Side-chain swaps in an antibody Fv against a PIN domain-containing protein

The target is a PIN domain-containing protein from Streptomyces acidiscabies.

Target sequence: MVIDTSSFVSPLSEGIREEGREQGRKEGLVEAGVHGLLFLLDRRGVEIPDSDRDLISSCTNLAALYRWFDRAITATTMDEVFAGDTSD

Starting Fv, with VH and VL each numbered sequentially: VH: QVQLVQSGSEVKKPGASVTVSCKASGYTLDFYFIHWVRQAPGQGLEWIGWILMFSGRTNYGQKFEDRVSMTRETSISTAYMELRSLRSDDTAVYYCLTFIFGAHQLSDYWGQGTLVTVSS VL: DIQMTQSPSTLSASVGDRVTITCRASQTIKTSVAWYQQKPGKAPNILIYKSSNLANGVPARFSGGGSGTEFTLTISGLQPDDFATYYCQQDLGLSSTFGQGTKVEIK

The two are predicted to dock like this:
């Protein structure tokens, strides 16, 4: 389980550049996706093998996290969640 | 820090509709559900449904399926709950809430509540 | 929908007491139970999730237990701040329902 890393947001530097703001937004979404997906699966009682937990925890692919999260709403197994997306 | 701020009190007549808004501030809510719960005066809690912010996917309690619609506007981090065909027993405080799991512990965040009064 | 029945409806207790509130589900919900505390005029706040896990910031005197259809919330060493109404909630699957509530009053 990842420690909340939102504290790495840059300090009071004058106006985060638009490019930096967009990168920070994506990184925040990836972190939220990882935490949210793991929480949803745990709450729903889906068994998460350690290797799958590690794969989710290290994921930086936001599109995959959205797909997995949507499937996790009804999935009963991790195979259903990943649906062949594990090559990412 | 997540904060949920709801729209103000409403007075409605039977047969009308009401829409309550719930604006989230803080970082992203894409991967979180916004739940709606109501409480009639002197009564217990009643779950209405949820909306998933990034997809707009919804799930409603069976009692409300025919009368409720939940939507959201992601650009302003706001969820909406519309309840139609109001009747006097819909008088209640309506809450929005979300759950955040961080550092291995769950936190809940509730809006301040919106009183909807339905009277002739 | 899965029905949740709490007992008792009202409970009188003194500071320092150990109190137990029970919730019964109309069908098995495994450990998919949460407990909430609500004080008059305020929104509720979660105490317990997944039957026995303490939510963030909840004092250790609160504990939960049970699985299947029978669940308990226990307060060991009741404090003045604990006089409130308590609700159980099932959240198995996609839908949710609350119990009718238990008011804990000062004796």
């Amino acid at each position: 389980m990842v420690i909340d890393t939102s504290s790495f947001v840059s300090p009071l530097s004058e106006g985060i550049r638009e490019e930096g703001r967009e990168q920070g937004r994506k990184e925040g979404l990836v972190e939220a996706g990882v935490h949210g997906l793991l929480f949803l699966l745990d709450r729903r009682g889906v068994e998460i093998p350690d290797s799958d937990r590690d794969l989710i925890s290290s994921c930086t692919n936001l599109a995959a996290l959205y797909r997995w999260f949507d499937r996790a709403i009804t999935a009963t197994t991790m195979d259903e969640v990943f649906a062949g997306d594990t090559s990412d | 820090q997540v904060q949920l701020v709801q729209s103000g009190s409403e007075v409605k007549k039977p047969g009308a509709s009401v829409t309550v808004s719930c604006k989230a501030s803080g970082y992203t809510l894409d991967f979180y559900f916004i739940h709606w719960v109501r409480q009639a005066p002197g009564q217990g809690l009643e779950w209405i449904g949820w909306i998933l912010m990034f997809s707009g996917r919804t799930n409603y309690g069976q009692k409300f399926e025919d009368r409720v619609s939940m939507t959201r506007e992601t650009s302003i981090s706001t969820a909406y709950m519309e309840l139609r065909s109001l009747r006097s027993d819909d008088t209640a405080v309506y809450y929005c809430l979300t759950f955040i799991f961080g550092a291995h512990q769950l936190s809940d965040y509730w809006g301040q509540g919106t009183l909807v009064t339905v009277s002739s | 929908d899965i029905q949740m029945t709490q007992s008792p409806s009202t409970l009188s207790a003194s500071v320092g007491d150990r109190v137990t509130i029970t919730c019964r589900a109309s069908q098995t919900i495994k450990t998919s139970v949460a407990w909430y505390q609500q004080k008059p005029g305020k929104a509720p706040n979660i105490l317990i999730y997944k039957s026995s896990n303490l939510a963030n910031g909840v004092p250790a005197r609160f504990s939960g237990g049970g699985s299947g259809t029978e669940f308990t919330l226990t307060i060991s060493g009741l404090q003045p701040d604990d006089f409130a109404t308590y609700y159980c909630q099932q959240d198995l699957g996609l839908s949710s329902t609350f119990g009718q509530g238990t008011k804990v009053e000062i004796k």

All structures and outcomes described here are computed predictions, and none is an experimental measurement.

Trial 1. With the starting Fv as the parent sequence, VH p.Phe31Ile/p.Phe54Thr ranks far lower. In the parent, Phe31 of CDR-H1 nestles among target Ala32, Gly33, Leu62, Leu65, Tyr66 and Phe69, while Phe54 of CDR-H2 meets the last two. The variant cannot be placed reliably. Smaller, branched side chains probably cover this hydrophobic patch poorly, though the two swaps cannot be judged separately.

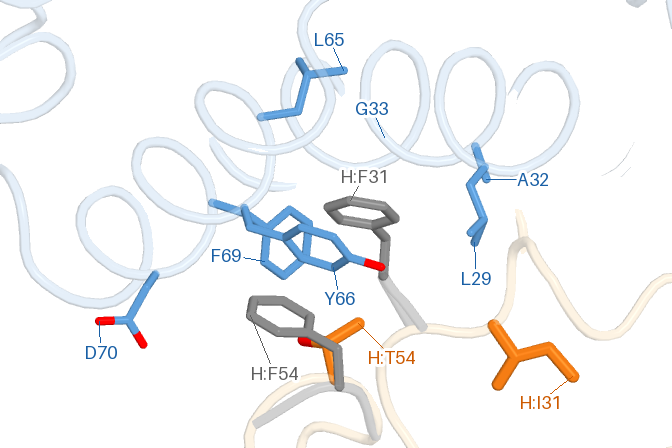
VH p.Phe31Ile/p.Phe54Thr is overlaid on the parent's pose near target Tyr66 and Phe69, with old side chains gray, new ones orange and target residues blue. These views use one predicted model apiece and draw its polar contacts as dashes; some don't hold up in repeat predictions, and the text doesn't count them.

Trial 2. VH p.Phe31Asn/VL p.Leu94Met is predicted to impair binding severely. VL Leu94, in CDR-L3, originally rests against target Ile73, and the variant yields no dependable pose. Methionine preserves hydrophobic character, so the likelier cause is the small, polar asparagine replacing the VH Phe31 ring.

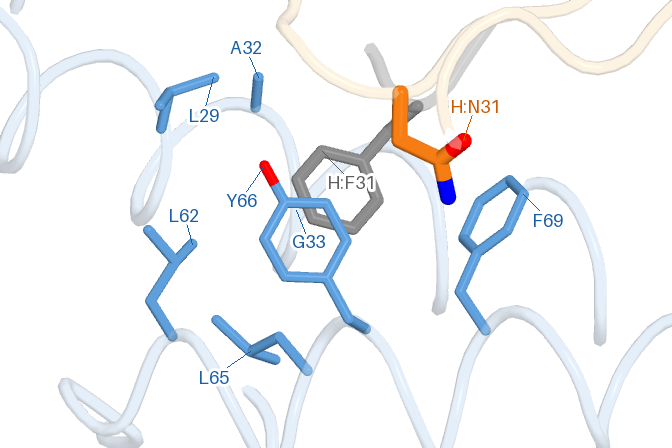
VH p.Phe31Asn is superimposed on the parent's pose among target Leu62, Leu65, Tyr66 and Phe69.

Trial 3. VH p.Gln105Arg ranks about level with the parent sequence, which is retained. Neither side chain at this CDR-H3 position keeps a stable contact with the target, which may explain why the added charge matters little.

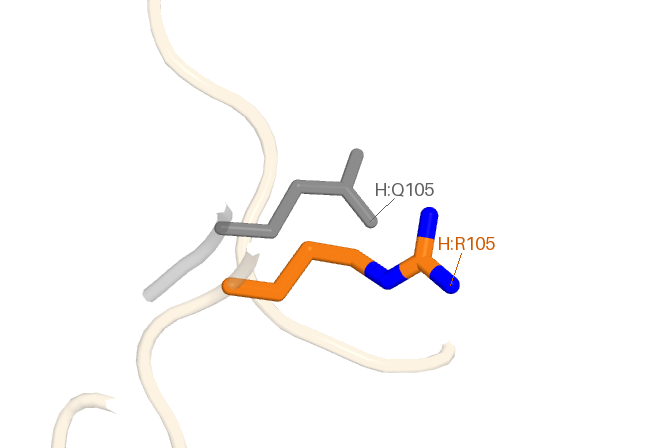
VH p.Gln105Arg is shown with no target residue near enough to draw.

Trial 4. VL p.Asp91Arg/p.Leu94Val leaves the ranking essentially unchanged and is not adopted. In CDR-L3, Asp91 forms a salt bridge with target Arg43; arginine still touches that residue but brings like charges together. VL Val94 maintains the contact with target Ile73, while VL Lys50 loses its hydrogen bond to the backbone of target Asp42. The contacts do not explain why these polar losses are tolerated.

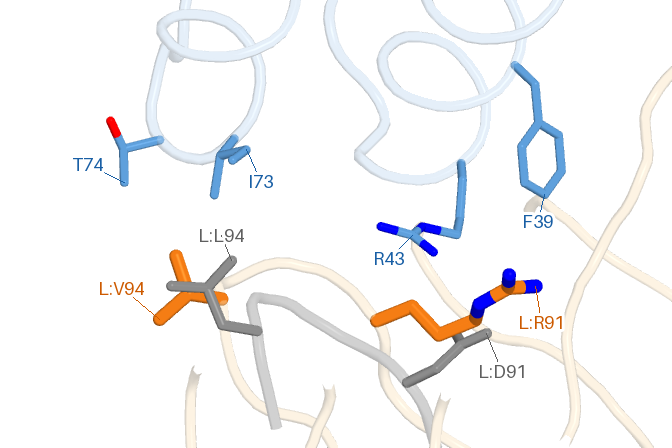
VL p.Asp91Arg/p.Leu94Val appears beside target Arg43 and Ile73.

Trial 5. VH p.Thr28Asn/VL p.Leu94Ser underperforms in silico. At VH position 28, asparagine lies against target Leu29 as threonine does, but VL Ser94 gives up the contact with target Ile73. Since valine keeps that contact in the neutral fourth trial, a hydrophobic side chain here may be useful, although the VH swap could also contribute.

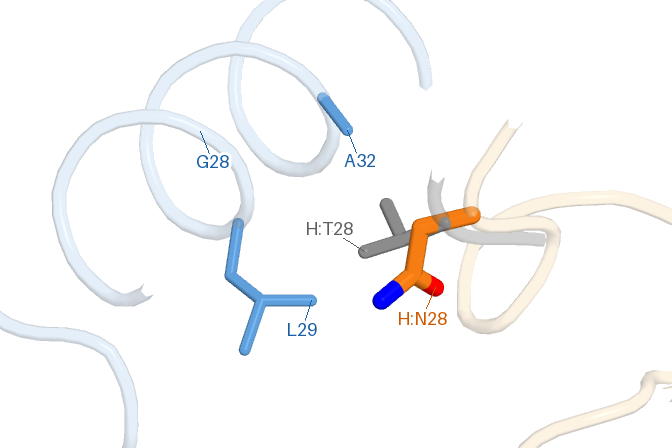
VH p.Thr28Asn is drawn with target Gly28, Leu29 and Ala32.

Trial 6. VH p.Phe31Leu/VL p.Lys50Ile ranks lower. The pair removes both the CDR-H1 ring and the CDR-L2 lysine that gives target Asp42 a salt bridge and a backbone hydrogen bond. Either loss could matter, and the variant's placement is too uncertain to reveal new contacts.

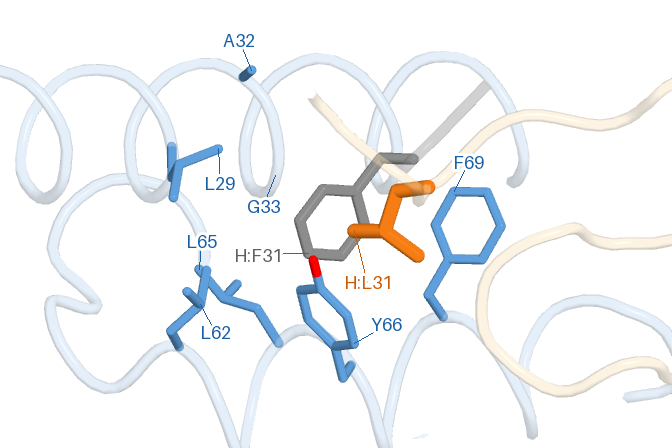
VH p.Phe31Leu is shown near target Ala32, Leu65, Tyr66 and Phe69.

Trial 7. The single swap VH p.Arg57Glu ranks far lower. Arg57, in CDR-H2, forms a salt bridge and a backbone hydrogen bond with target Asp70 and leans on target Ile73. No trustworthy pose emerges for glutamate, but it plausibly turns attraction to the aspartate into repulsion.

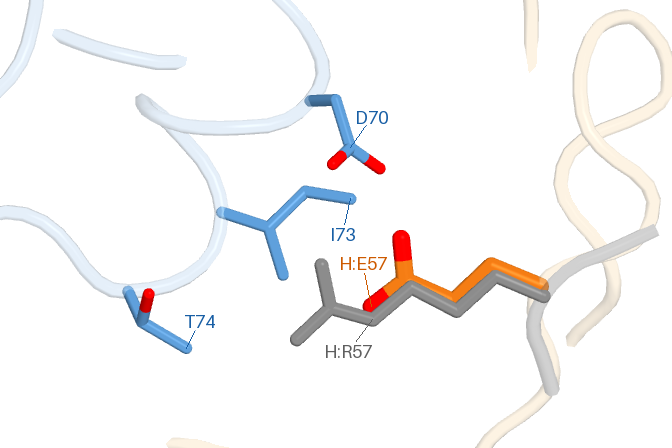
VH p.Arg57Glu is laid onto the parent's pose beside target Asp70, Ile73 and Thr74.

Trial 8. On its own, VH p.Phe31Leu is predicted to impair binding. Leucine retains target Tyr66 and Phe69 but loses target Ala32, Gly33, Leu62 and Leu65. The pose shifts: VH Leu29 enters the interface, while other contacts lapse, including that of VH Phe54 with target Phe69. Hydrophobicity alone seems insufficient where the broad phenylalanine ring spans two helical stretches.

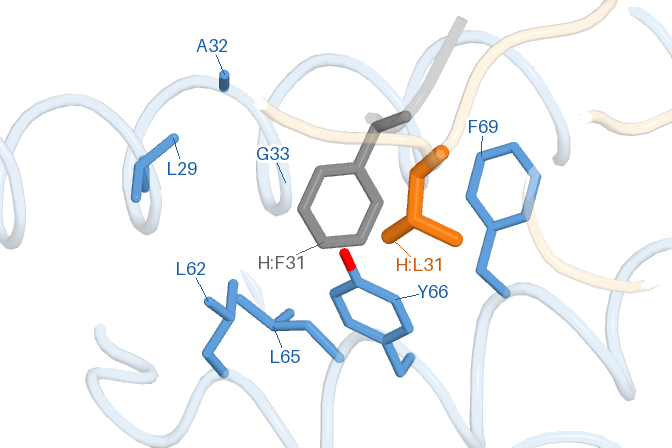
VH p.Phe31Leu appears with target Leu29, Ala32, Tyr66 and Phe69.

Trial 9. VH p.Thr28Pro/p.Phe99Leu ranks higher and becomes the parent sequence. VH Pro28 preserves the contact with target Leu29. In CDR-H3, Leu99 grazes target Arg43, whereas phenylalanine has no lasting contact. Proline may stiffen CDR-H1, or leucine may fit its loop more easily, but the small contact changes establish neither explanation.

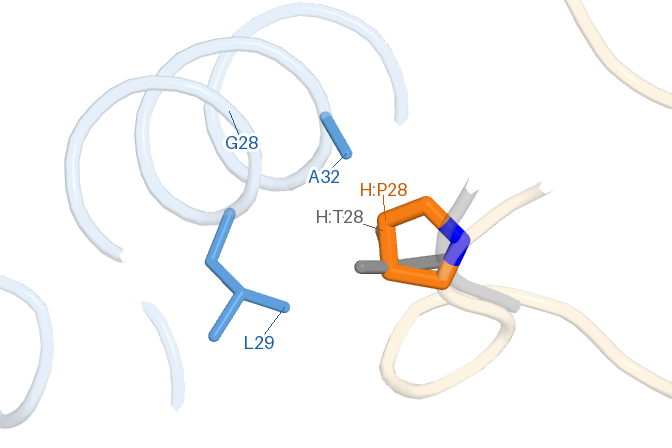
VH p.Thr28Pro sits near target Gly28, Leu29 and Ala32.

Trial 10. VH p.Phe31Val/p.Phe54Leu underperforms the new parent by a wide margin in silico. Both original rings touch target Tyr66 and Phe69, and VH Phe54 also reaches target Asp70. As in the first trial, removing both leaves no reliable pose, suggesting that this aromatic surface favors aromatic partners.

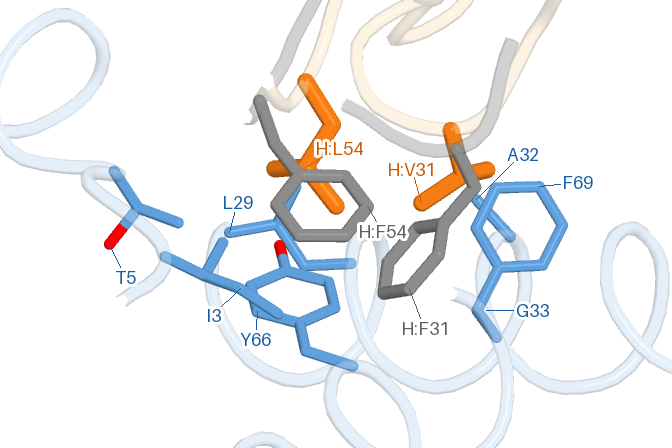
VH p.Phe31Val/p.Phe54Leu is overlaid on the parent's pose near target Ala32, Tyr66 and Phe69.

Trial 11. VH p.Tyr27Ile is predicted to improve binding and is carried forward. In the parent, this CDR-H1 tyrosine touches target Ala32, whereas isoleucine makes no persistent target contact. The contacts therefore do not account for the gain; an effect on loop shape is one possibility.

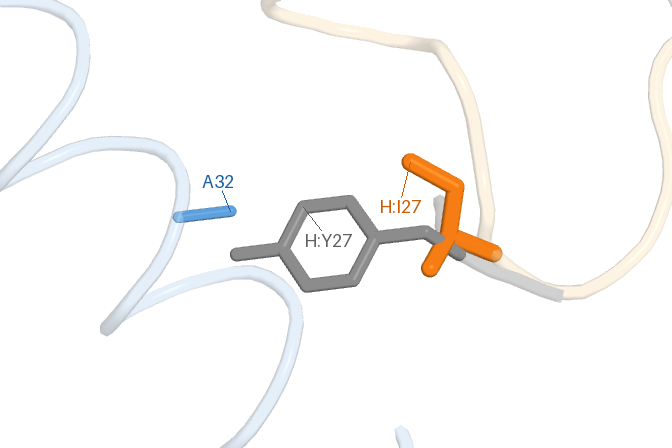
VH p.Tyr27Ile is drawn with target Ala32.

Trial 12. With VH p.Asp30Gly, the design ranks far lower. Asp30, in CDR-H1, lies against target Leu29 and Tyr66 and hydrogen-bonds to the tyrosine; glycine does neither. Elsewhere, VH Phe54 loses target Asp70 and VL Leu94 gains target Thr74. The missing side-chain interactions probably drive the decline, perhaps compounded by a more flexible backbone.

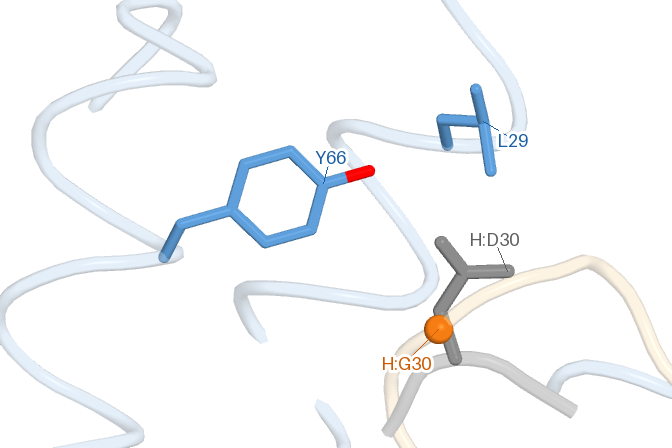
VH p.Asp30Gly is shown beside target Leu29 and Tyr66.

Trial 13. VL p.Asp91Thr/p.Ser95Arg ranks lower. In this parent, VL Asp91 touches target Arg43 without a salt bridge, and threonine does likewise. Neither residue at VL position 95 engages the target steadily. Again VH Phe54 loses target Asp70 and VL Leu94 gains target Thr74. The cause is unclear, and a simple charge argument fits poorly with the tolerance of VL Arg91 in the fourth trial.

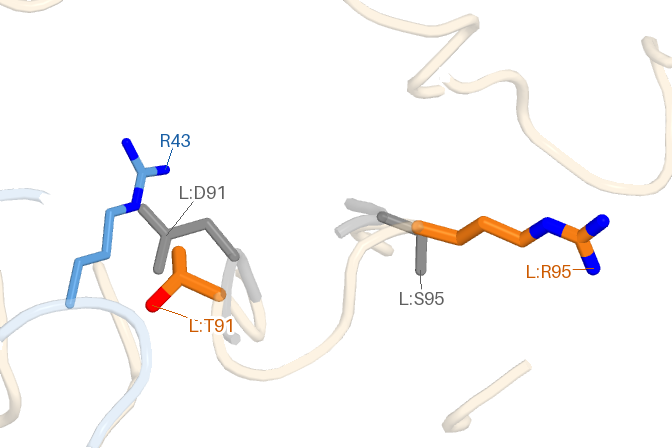
VL p.Asp91Thr/p.Ser95Arg appears with target Arg43.

Trial 14. VH p.Leu106Glu underperforms in silico. Leu106, in CDR-H3, sits against target Phe39, which glutamate only brushes. A carboxylate is presumably a poorer neighbor for this ring than a nonpolar side chain.

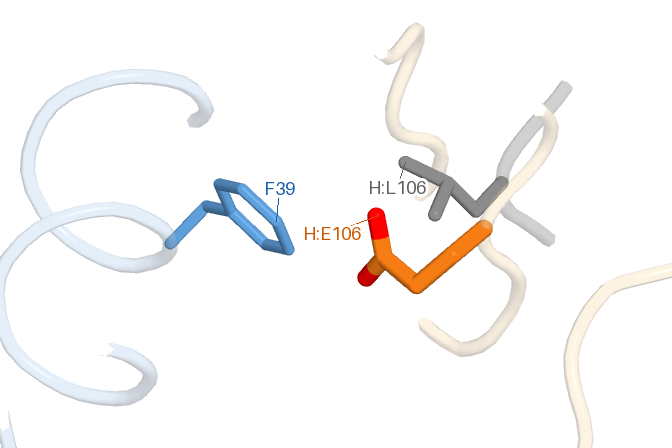
VH p.Leu106Glu is drawn next to target Phe39.

Trial 15. VH p.Phe101Gln/VL p.Ser96Glu outperforms the parent sequence in silico and replaces it. In CDR-H3, Gln101 keeps phenylalanine's contact with target Phe39 and adds target His35. In CDR-L3, Glu96 forms a salt bridge with target Arg43, where serine has no regular partner. Both additions are chemically reasonable, and neither can take sole credit.

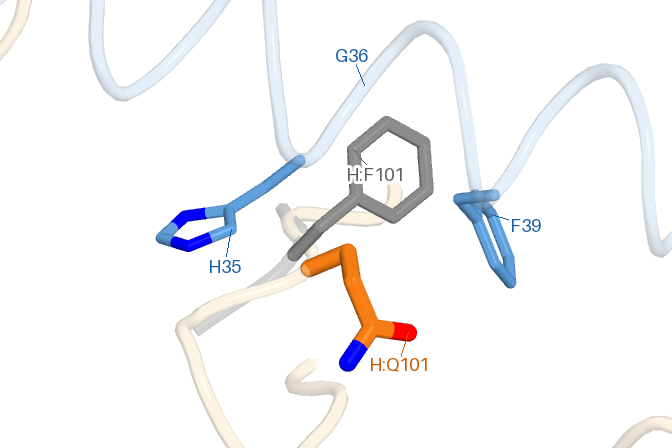
VH p.Phe101Gln is shown with target His35, Gly36 and Phe39.

Trial 16. VH p.Asp30Tyr/VL p.Ser32Asp is predicted to impair binding greatly. In the parent, VH Asp30 hydrogen-bonds to target Tyr66, and Ser32 of CDR-L1 to the backbone of target Arg43. The variant has no convincing pose. Tyrosine may crowd the first site, and aspartate may be unable to replace the serine hydroxyl at the second.

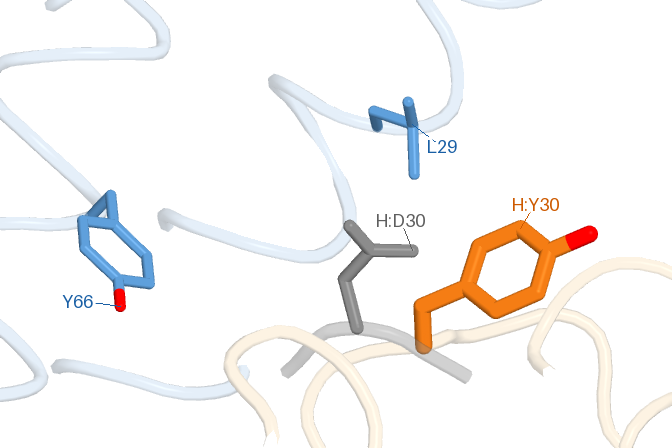
VH p.Asp30Tyr is superimposed on the parent's pose near target Leu29 and Tyr66.

The best design comes from trial 15 and ranks far higher than the start, with a confidently predicted interface. It carries VH p.Tyr27Ile/p.Thr28Pro/p.Phe99Leu/p.Phe101Gln and VL p.Ser96Glu.

Final sequence: VH: QVQLVQSGSEVKKPGASVTVSCKASGIPLDFYFIHWVRQAPGQGLEWIGWILMFSGRTNYGQKFEDRVSMTRETSISTAYMELRSLRSDDTAVYYCLTLIQGAHQLSDYWGQGTLVTVSS VL: DIQMTQSPSTLSASVGDRVTITCRASQTIKTSVAWYQQKPGKAPNILIYKSSNLANGVPARFSGGGSGTEFTLTISGLQPDDFATYYCQQDLGLSETFGQGTKVEIK

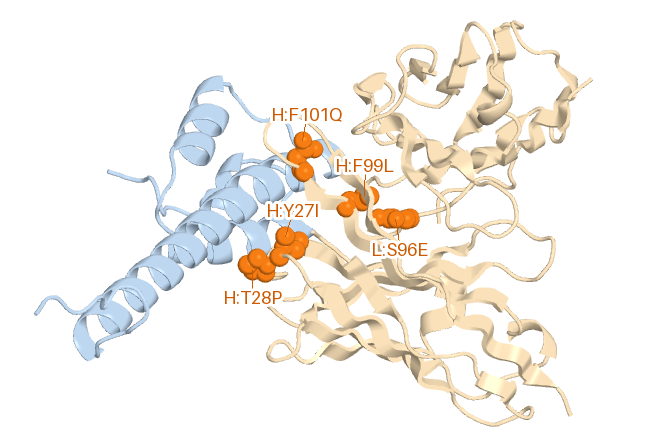
The final complex shows the target in pale blue and the Fv in pale orange, with side chains that differ from the start as orange spheres.

Against this target, the predictions favor an aromatic core with polar partners around it. VH Phe31 and Phe54 cover the surface around target Tyr66 and Phe69, with the direct evidence strongest for VH Phe31. Beside them, single swaps support aspartate at VH 30, which hydrogen-bonds to target Tyr66, and arginine at VH 57, which pairs with target Asp70. Nonpolar side chains suit VH 106 against target Phe39 and probably VL 94 against target Ile73. VH Phe33, Trp50 and Leu52 also line the modelled interface but remain untested.

The predictions also favor VH Ile27 and, as pairs, VH Pro28 with VH Leu99, and VH Gln101 with VL Glu96, whose carboxylate meets target Arg43. They disfavor smaller side chains at VH 31, glycine at VH 30, and glutamate at VH 57 or 106.